The surface covered by the binder consisted of two helical stretches and their neighbouring loops, with nonpolar, aromatic and charged side chains lying close together. It belonged to an archaeal dinitrogenase iron-molybdenum cofactor biosynthesis domain-containing protein, and its partner was a 67-residue minibinder. None of these binders was made or assayed; all structures and binding effects are predictions.

Target sequence: MRFAIAVSGIKVSGPGEAGEILVYDMDESSKLLESYENPALTVLTARGIAMIKSVIDKGVEKLVISGIGDHAFEYAAGRIELLNGHGMSRDEVLAKILKGELEQVKVASHRVGHHHTHS

Starting binder: MSERFRRLKREYEALIDYLEFMYERGKTAEDFQRFKKSDDFQNLDDESKKLVVEYMNEELGLKVRLN

Backbone model:
């Protein structure tokens, strides 16, 4: 089983804004398999969806993020499990995910309202 | 599928995948009209907006207006 963490530096980040995606093997060692630049950073539209598509294409079953927009959330539903890493570092995620201590993202986050209008 | 639509899909892979996903999930023409109000659609240039609406109508069989 594979899981991924969206990060900006050492901190968990969101699908449309993370700098890179870290892909791990969740077998007995949580080995880092690859890291890659977030494809959302190079597209004009559907940015969060582009990132979700990239991790699905890599066979990722669990994705750790901080926040997610409505369309990316709908796109991910039933295809990949979303885990809440808000406020965590990559290393905190690694310690918690093996213990099943990360909460599922059940709804899209609403920080999008501040994003749309700079309100 | 026409060559202009193959080019659209290559250029806007994630967007078109999302539209096809909406279609596969049984979203209505009203849902696609509402999608046109999103930033994901509104941030396209006018030529691309027209092509995306044409894709919805010609390839997905919807009746979506350009505006």
């Amino acid at each position: 089983m594979r899981f991924a963490i969206a990060v900006s530096g050492i901190k968990v980040s969101g699908p449309g804004e993370a700098g890179e995606i870290l892909v791990y093997d969740m077998d007995e060692s949580s080995k880092l398999l690859e890291s890659y630049e977030n494809p959302a950073l190079t597209v004009l539209t559907a940015r969060g969806i582009a990132m979700i598509k990239s991790v699905i294409d890599k066979g990722v079953e669990k994705l750790v993020i901080s926040g997610i927009g409505d369309h990316a959330f709908e796109y991910a539903a039933g295809r990949i499990e979303l885990l809440n890493g808000h406020g965590m570092s990559r290393d905190e995620v690694l310690a918690k995910i093996l213990k099943g201590e990360l909460e599922q993202v059940k709804v899209a986050s609403h920080r999008v309202g501040h994003h749309h209008t700079h309100s | 599928m026409s060559e202009r639509f193959r080019r659209l899909k290559r250029e806007y892979e994630a967007l078109i995948d999302y539209l096809e996903f909406m279609y596969e999930r049984g979203k209505t023409a009203e849902d696609f009209q509402r999608f046109k109000k999103s930033d994901d659609f509104q941030n396209l240039d006018d030529e691309s907006k027209k092509l995306v609406v044409e894709y919805m109508n010609e390839e997905l069989g919807l009746k979506v207006r350009l505006n």

In the starting model, the binder's second helix lay across target residues I49, A50, K53, H71, E74 and Y75. Its third helix reached target H71, and its fourth met the target loop at T45 and A46. Each design made one mutation in the incumbent, the best design up to that point.

The first design, D45->P, changed a binder loop residue that had no lasting contact with the target. The modelled interface improved, and this design became the incumbent. The proline made no steady contact in this model either. Elsewhere, binder D40 stopped resting against target A46, and binder R25 came near the similarly charged target R79. These shifts do not explain the gain, although proline may have stiffened the loop in a useful shape.

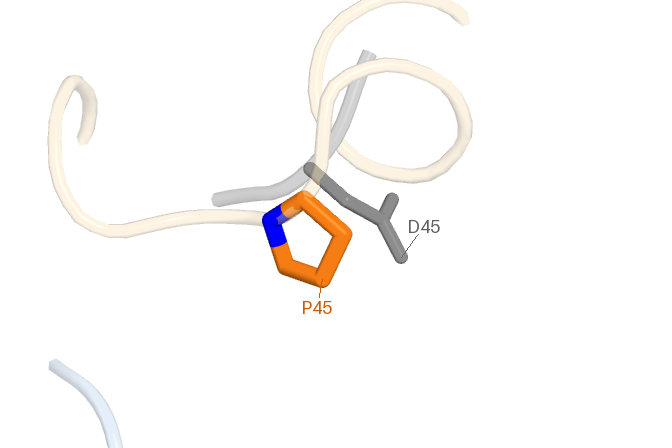
D45->P, with the old side chain in gray and the new in orange; target residues, blue in the close-ups, are too distant to appear here. Throughout, dashed lines are the polar contacts of just the one model drawn; only those that persist from model to model count as bonds in the text.

E13->P replaced a glutamate in the binder's second helix that leaned against target K53. The mutation was predicted to weaken binding. Proline lost that contact, and because it has no backbone amide hydrogen to donate, it may also have disturbed the helix.

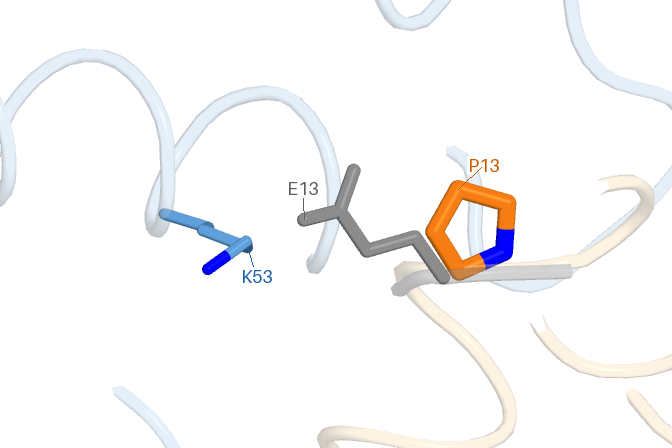
Binder mutation E13->P beside target K53.

In the binder's third helix, F35->N exchanged a phenylalanine that rested against target H71. By the model, this design was far less likely to bind. It could not be placed reliably on the target, which suggested that a small polar amide was a poor substitute for a broad ring against the histidine.

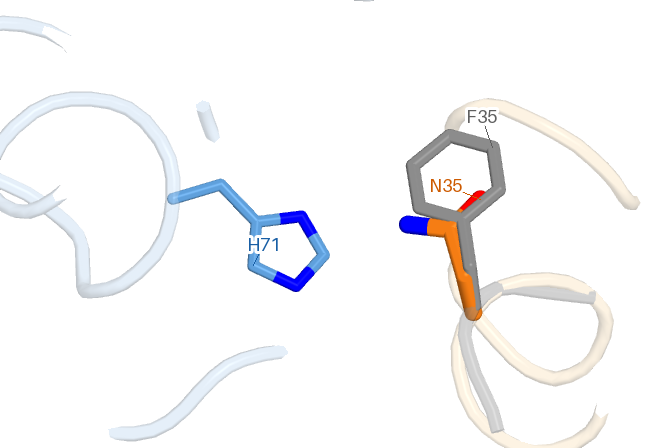
Binder mutation F35->N with target H71.

L44->F altered a binder loop leucine in contact with target T45. The modelled interface deteriorated sharply, and no convincing bound arrangement emerged. Both side chains are hydrophobic, so the likelier difficulty was shape: a wide, rigid ring may not fit where leucine did.

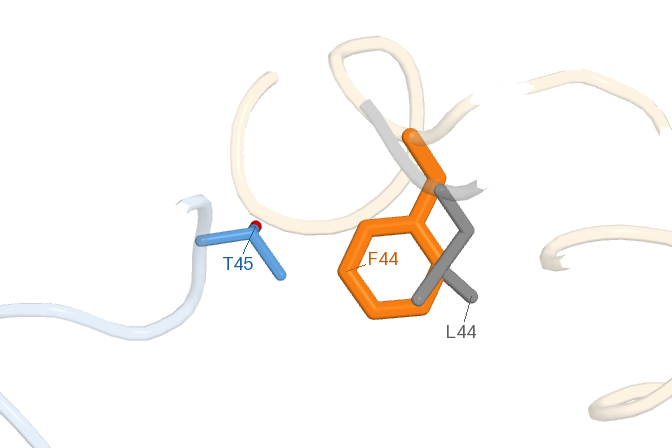
Binder mutation L44->F near target T45.

Binder L15, in the second helix, also touched target T45, and L15->V shortened it. This design was predicted to bind more weakly. Valine only grazed target T45 and A46, and binder Y12 lost its own contact with T45, although binder D40 settled back against A46. Leucine's extra reach probably helped keep this edge of the interface closed.

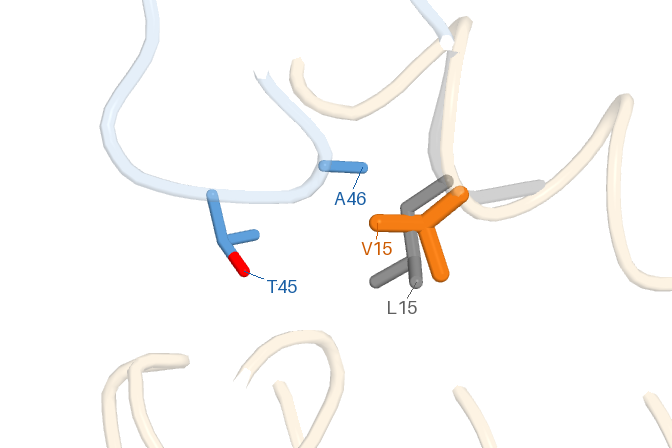
Binder mutation L15->V with target T45 and A46.

D40->H changed an aspartate in the binder's fourth helix. Its backbone was hydrogen-bonded to target T45, and it made further hydrogen bonds to the target's A46 backbone and to H71. The mutation was predicted to strengthen binding and joined D45->P in the incumbent. Histidine preserved those bonds while also pressing against target A46 and H71. Its ring can both hydrogen-bond and offer a flat packing surface, which plausibly filled the site better.

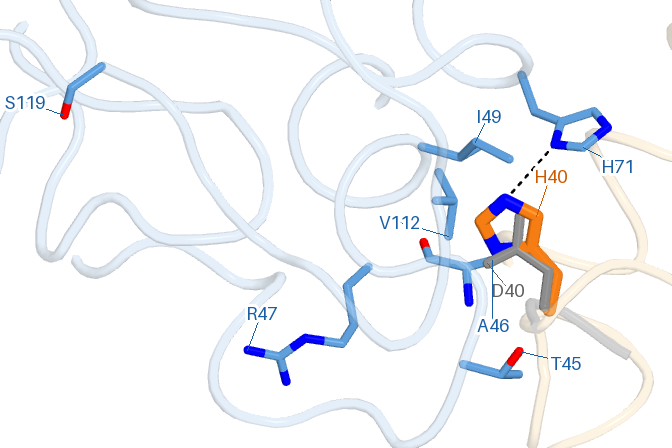
Binder mutation D40->H among target residues including T45, A46, I49 and H71.

A14->T enlarged an alanine in the binder's second helix that sat against target I49 and A50. It was predicted to be very harmful. Threonine kept both neighbours and reached target A46, but binder E13 and D17 no longer packed against target K53, and binder P45 lost a contact it had by then formed with target L44. The branched side chain may have wedged the surfaces apart, so that a local gain cost contacts farther away.

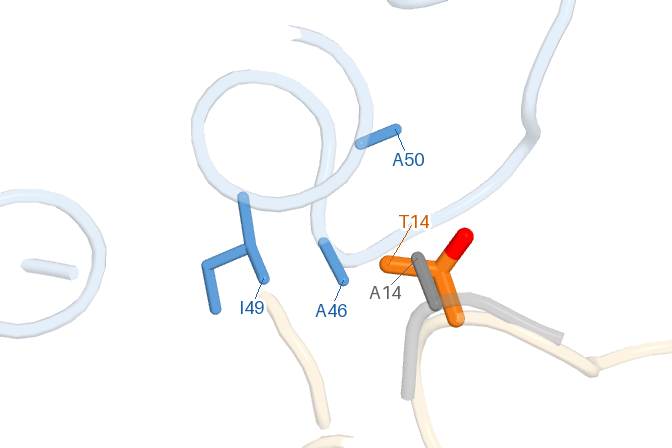
Binder mutation A14->T facing target A46, I49 and A50.

Binder K27 formed a salt bridge from a loop to target E74, and K27->R exchanged it for the other strongly basic residue. Predicted binding weakened. Arginine still made the salt bridge, so the contacts left the difference unexplained.

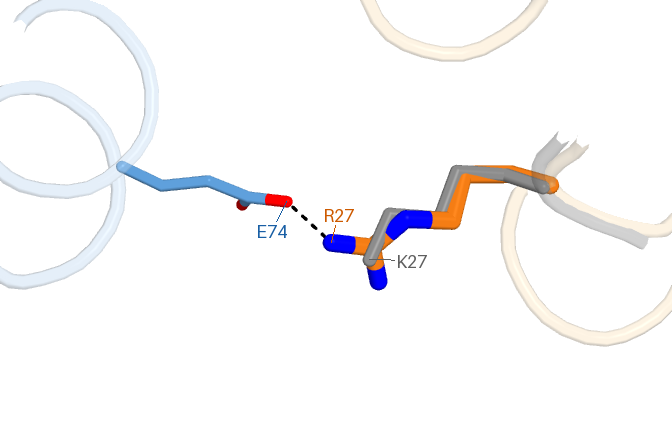
Binder mutation K27->R opposite target E74.

Y18->R replaced a tyrosine in the binder's second helix that lay among target I49, H71 and Y75 and hydrogen-bonded to target E74. The design was much less likely to bind, by the model, and had no dependable docked position. Arginine could in principle pair with E74, but it probably could not reproduce the ring's fit among nonpolar and aromatic neighbours.

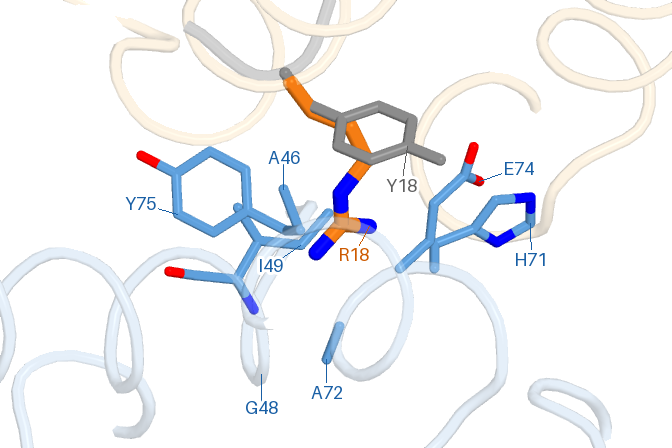
Binder mutation Y18->R laid onto the earlier design's pose, with target residues including I49, H71, E74 and Y75.

A14->R returned to the binder alanine facing target I49 and A50. The modelled interface deteriorated severely, leaving the binder's placement uncertain. A long, charged side chain was presumably hard to accommodate on this close-fitting nonpolar patch, particularly with the positive target K53 nearby.

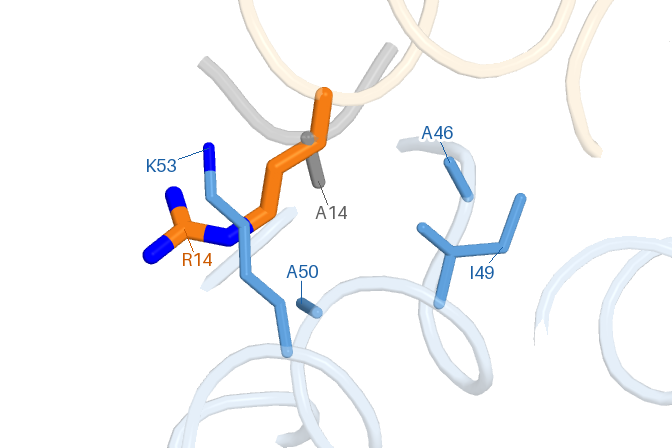
Binder mutation A14->R with target A46, I49, A50 and K53.

With F35->H, a different ring took the place of the binder phenylalanine next to target H71. This was predicted to weaken binding greatly, and no trustworthy complex resulted. Taken with the asparagine variant, it suggested that the position needed phenylalanine's larger, more hydrophobic face, and that a ring alone was insufficient.

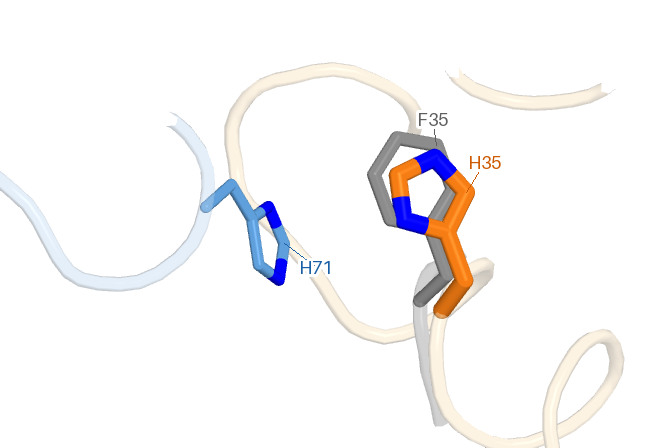
Binder mutation F35->H beside target H71.

R25->Q removed a positive charge in the binder's second helix that lay near target R79. The mutation was predicted to be harmless but no real help, so the incumbent kept its arginine. Glutamine made no persistent contact with the target. Any repulsion between the arginines may have been too mild to matter.

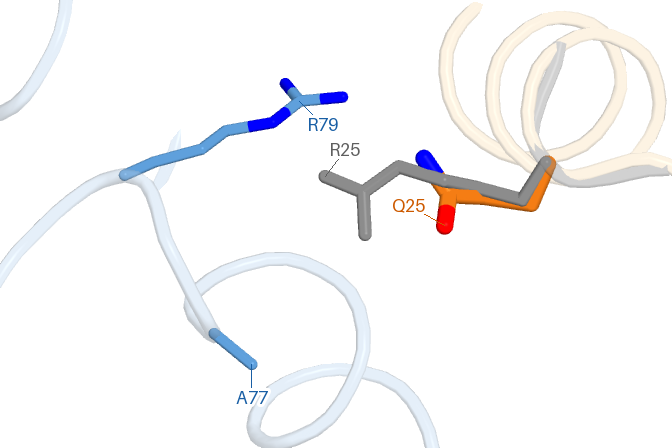
Binder mutation R25->Q near target A77 and R79.

In the middle of the same binder helix, D17->P replaced an aspartate that lay against target K53 and formed a salt bridge with it. The design was predicted to bind far more weakly, and the model found no credible way to seat it. Proline removed the charge and probably distorted the main contact helix as well; this design could not separate the two effects.

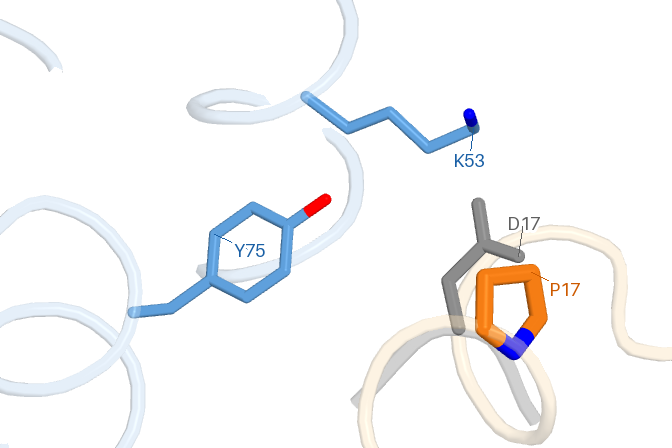
Binder mutation D17->P laid onto the earlier design's pose, with target K53 and Y75.

A14->Y put an aromatic residue where the binder's alanine met target I49 and A50. It was predicted to be harmful, though less so than threonine or arginine. Tyrosine touched target V43, A50 and K53 but not I49, while binder E13 lost target K53 and binder P45 lost target L44. Size alone therefore did not set the penalty. Alanine seemed to fit most snugly, with tyrosine perhaps recovering part of the loss on the adjacent surface.

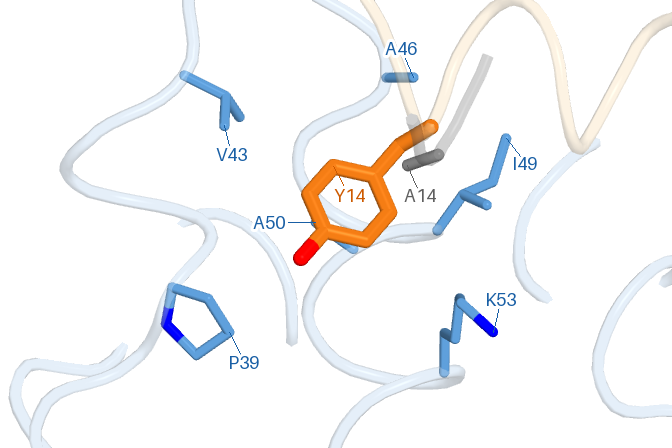
Binder mutation A14->Y among target residues including V43, I49, A50 and K53.

P45->Q changed the binder's loop proline, which in the incumbent rested against target L44. The modelled interface deteriorated. Glutamine, like the original aspartate, held no steady contact there. Both comparisons fitted the idea that proline's ring restrained the loop and offered a small nonpolar surface to the target leucine.

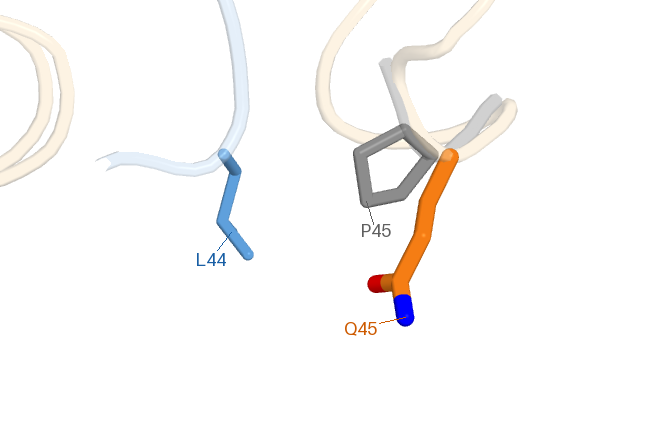
Binder mutation P45->Q next to target L44.

F21->V trimmed a phenylalanine in the binder's second helix that touched target E74, Y75 and R79. The design was predicted to bind more tightly and became the incumbent, retaining D45->P and D40->H. Valine touched only target Y75, but its neighbours found new partners. Binder D17 traded its salt bridge with target K53 for one with R79 and gained a hydrogen bond to target Y75, while binder M22 came against target E74. Removing the bulky ring may have let the helix settle closer.

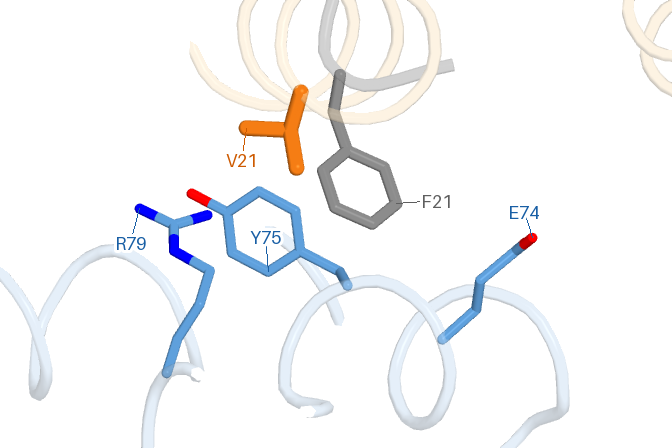
Binder mutation F21->V with target E74, Y75 and R79.

K27->V placed a short nonpolar residue where the binder's loop lysine paired with target E74. Predicted binding fell steeply. Valine had no lasting hold on the target, and binder F35 also parted from target H71. The salt bridge may have helped position the following helix; since arginine had also fared worse, lysine's geometry probably mattered along with its charge.

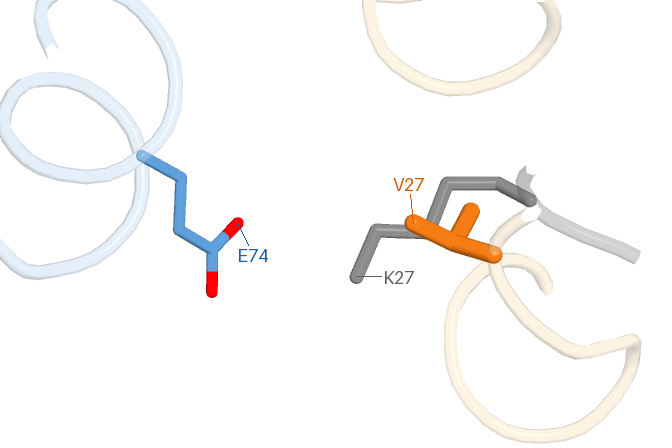
Binder mutation K27->V opposite target E74.

Y18->K substituted lysine for the binder tyrosine that nestled among target I49, H71 and Y75 and hydrogen-bonded to E74. By the model, binding became far less likely, with no well-defined complex. As with arginine, a flexible, positively charged chain apparently could not replace an aromatic ring tipped with a hydroxyl.

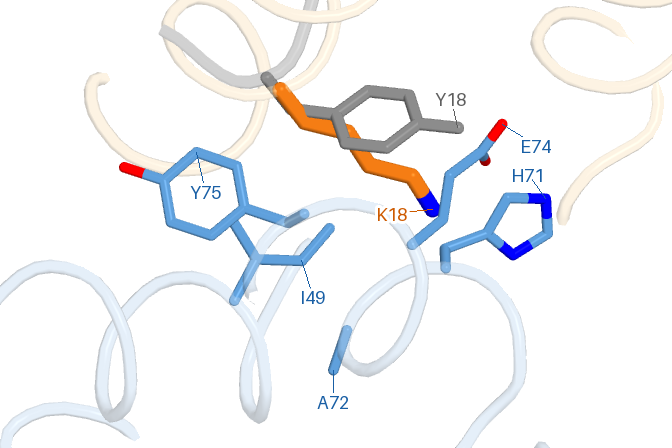
Binder mutation Y18->K laid onto the earlier design's pose, with target I49, H71, A72, E74 and Y75.

The best design overall carried F21->V/D40->H/D45->P. It was predicted to bind far better than the starting binder, and its interface was modelled with confidence.

Final binder: MSERFRRLKREYEALIDYLEVMYERGKTAEDFQRFKKSDHFQNLPDESKKLVVEYMNEELGLKVRLN

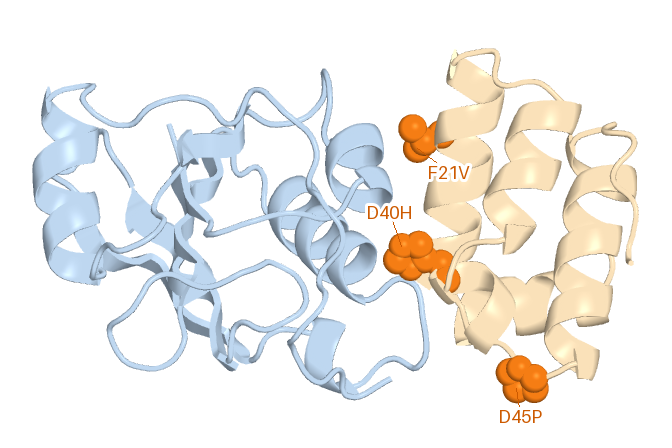
The whole final complex, with the target in pale blue, the binder in pale orange and the side chains changed by F21->V/D40->H/D45->P as orange spheres.

Taken together, the predictions favored a binder with an intact helix fitted closely across target I49, A50 and Y75. On that helix they preferred a tiny alanine at position 14, leucine's reach at 15, a hydrogen-bonding aromatic tyrosine at 18 and a compact valine at 21. Around target H71, they favored a hydrophobic phenylalanine at binder position 35 and a histidine at 40 that combined packing with hydrogen bonds to the target loop. Binder L44 and P45 suited that same loop, meeting target T45 and L44 respectively.

The favored charge pairs joined binder K27 to target E74, binder E13 to target K53 and binder D17 to target R79, whereas binder position 25 tolerated glutamine. The predictions argued against prolines within the binder's contact helix, larger residues at 14, basic chains at 18, smaller polar residues at 35, a bulky ring at 44, and either arginine or valine in place of the lysine at 27.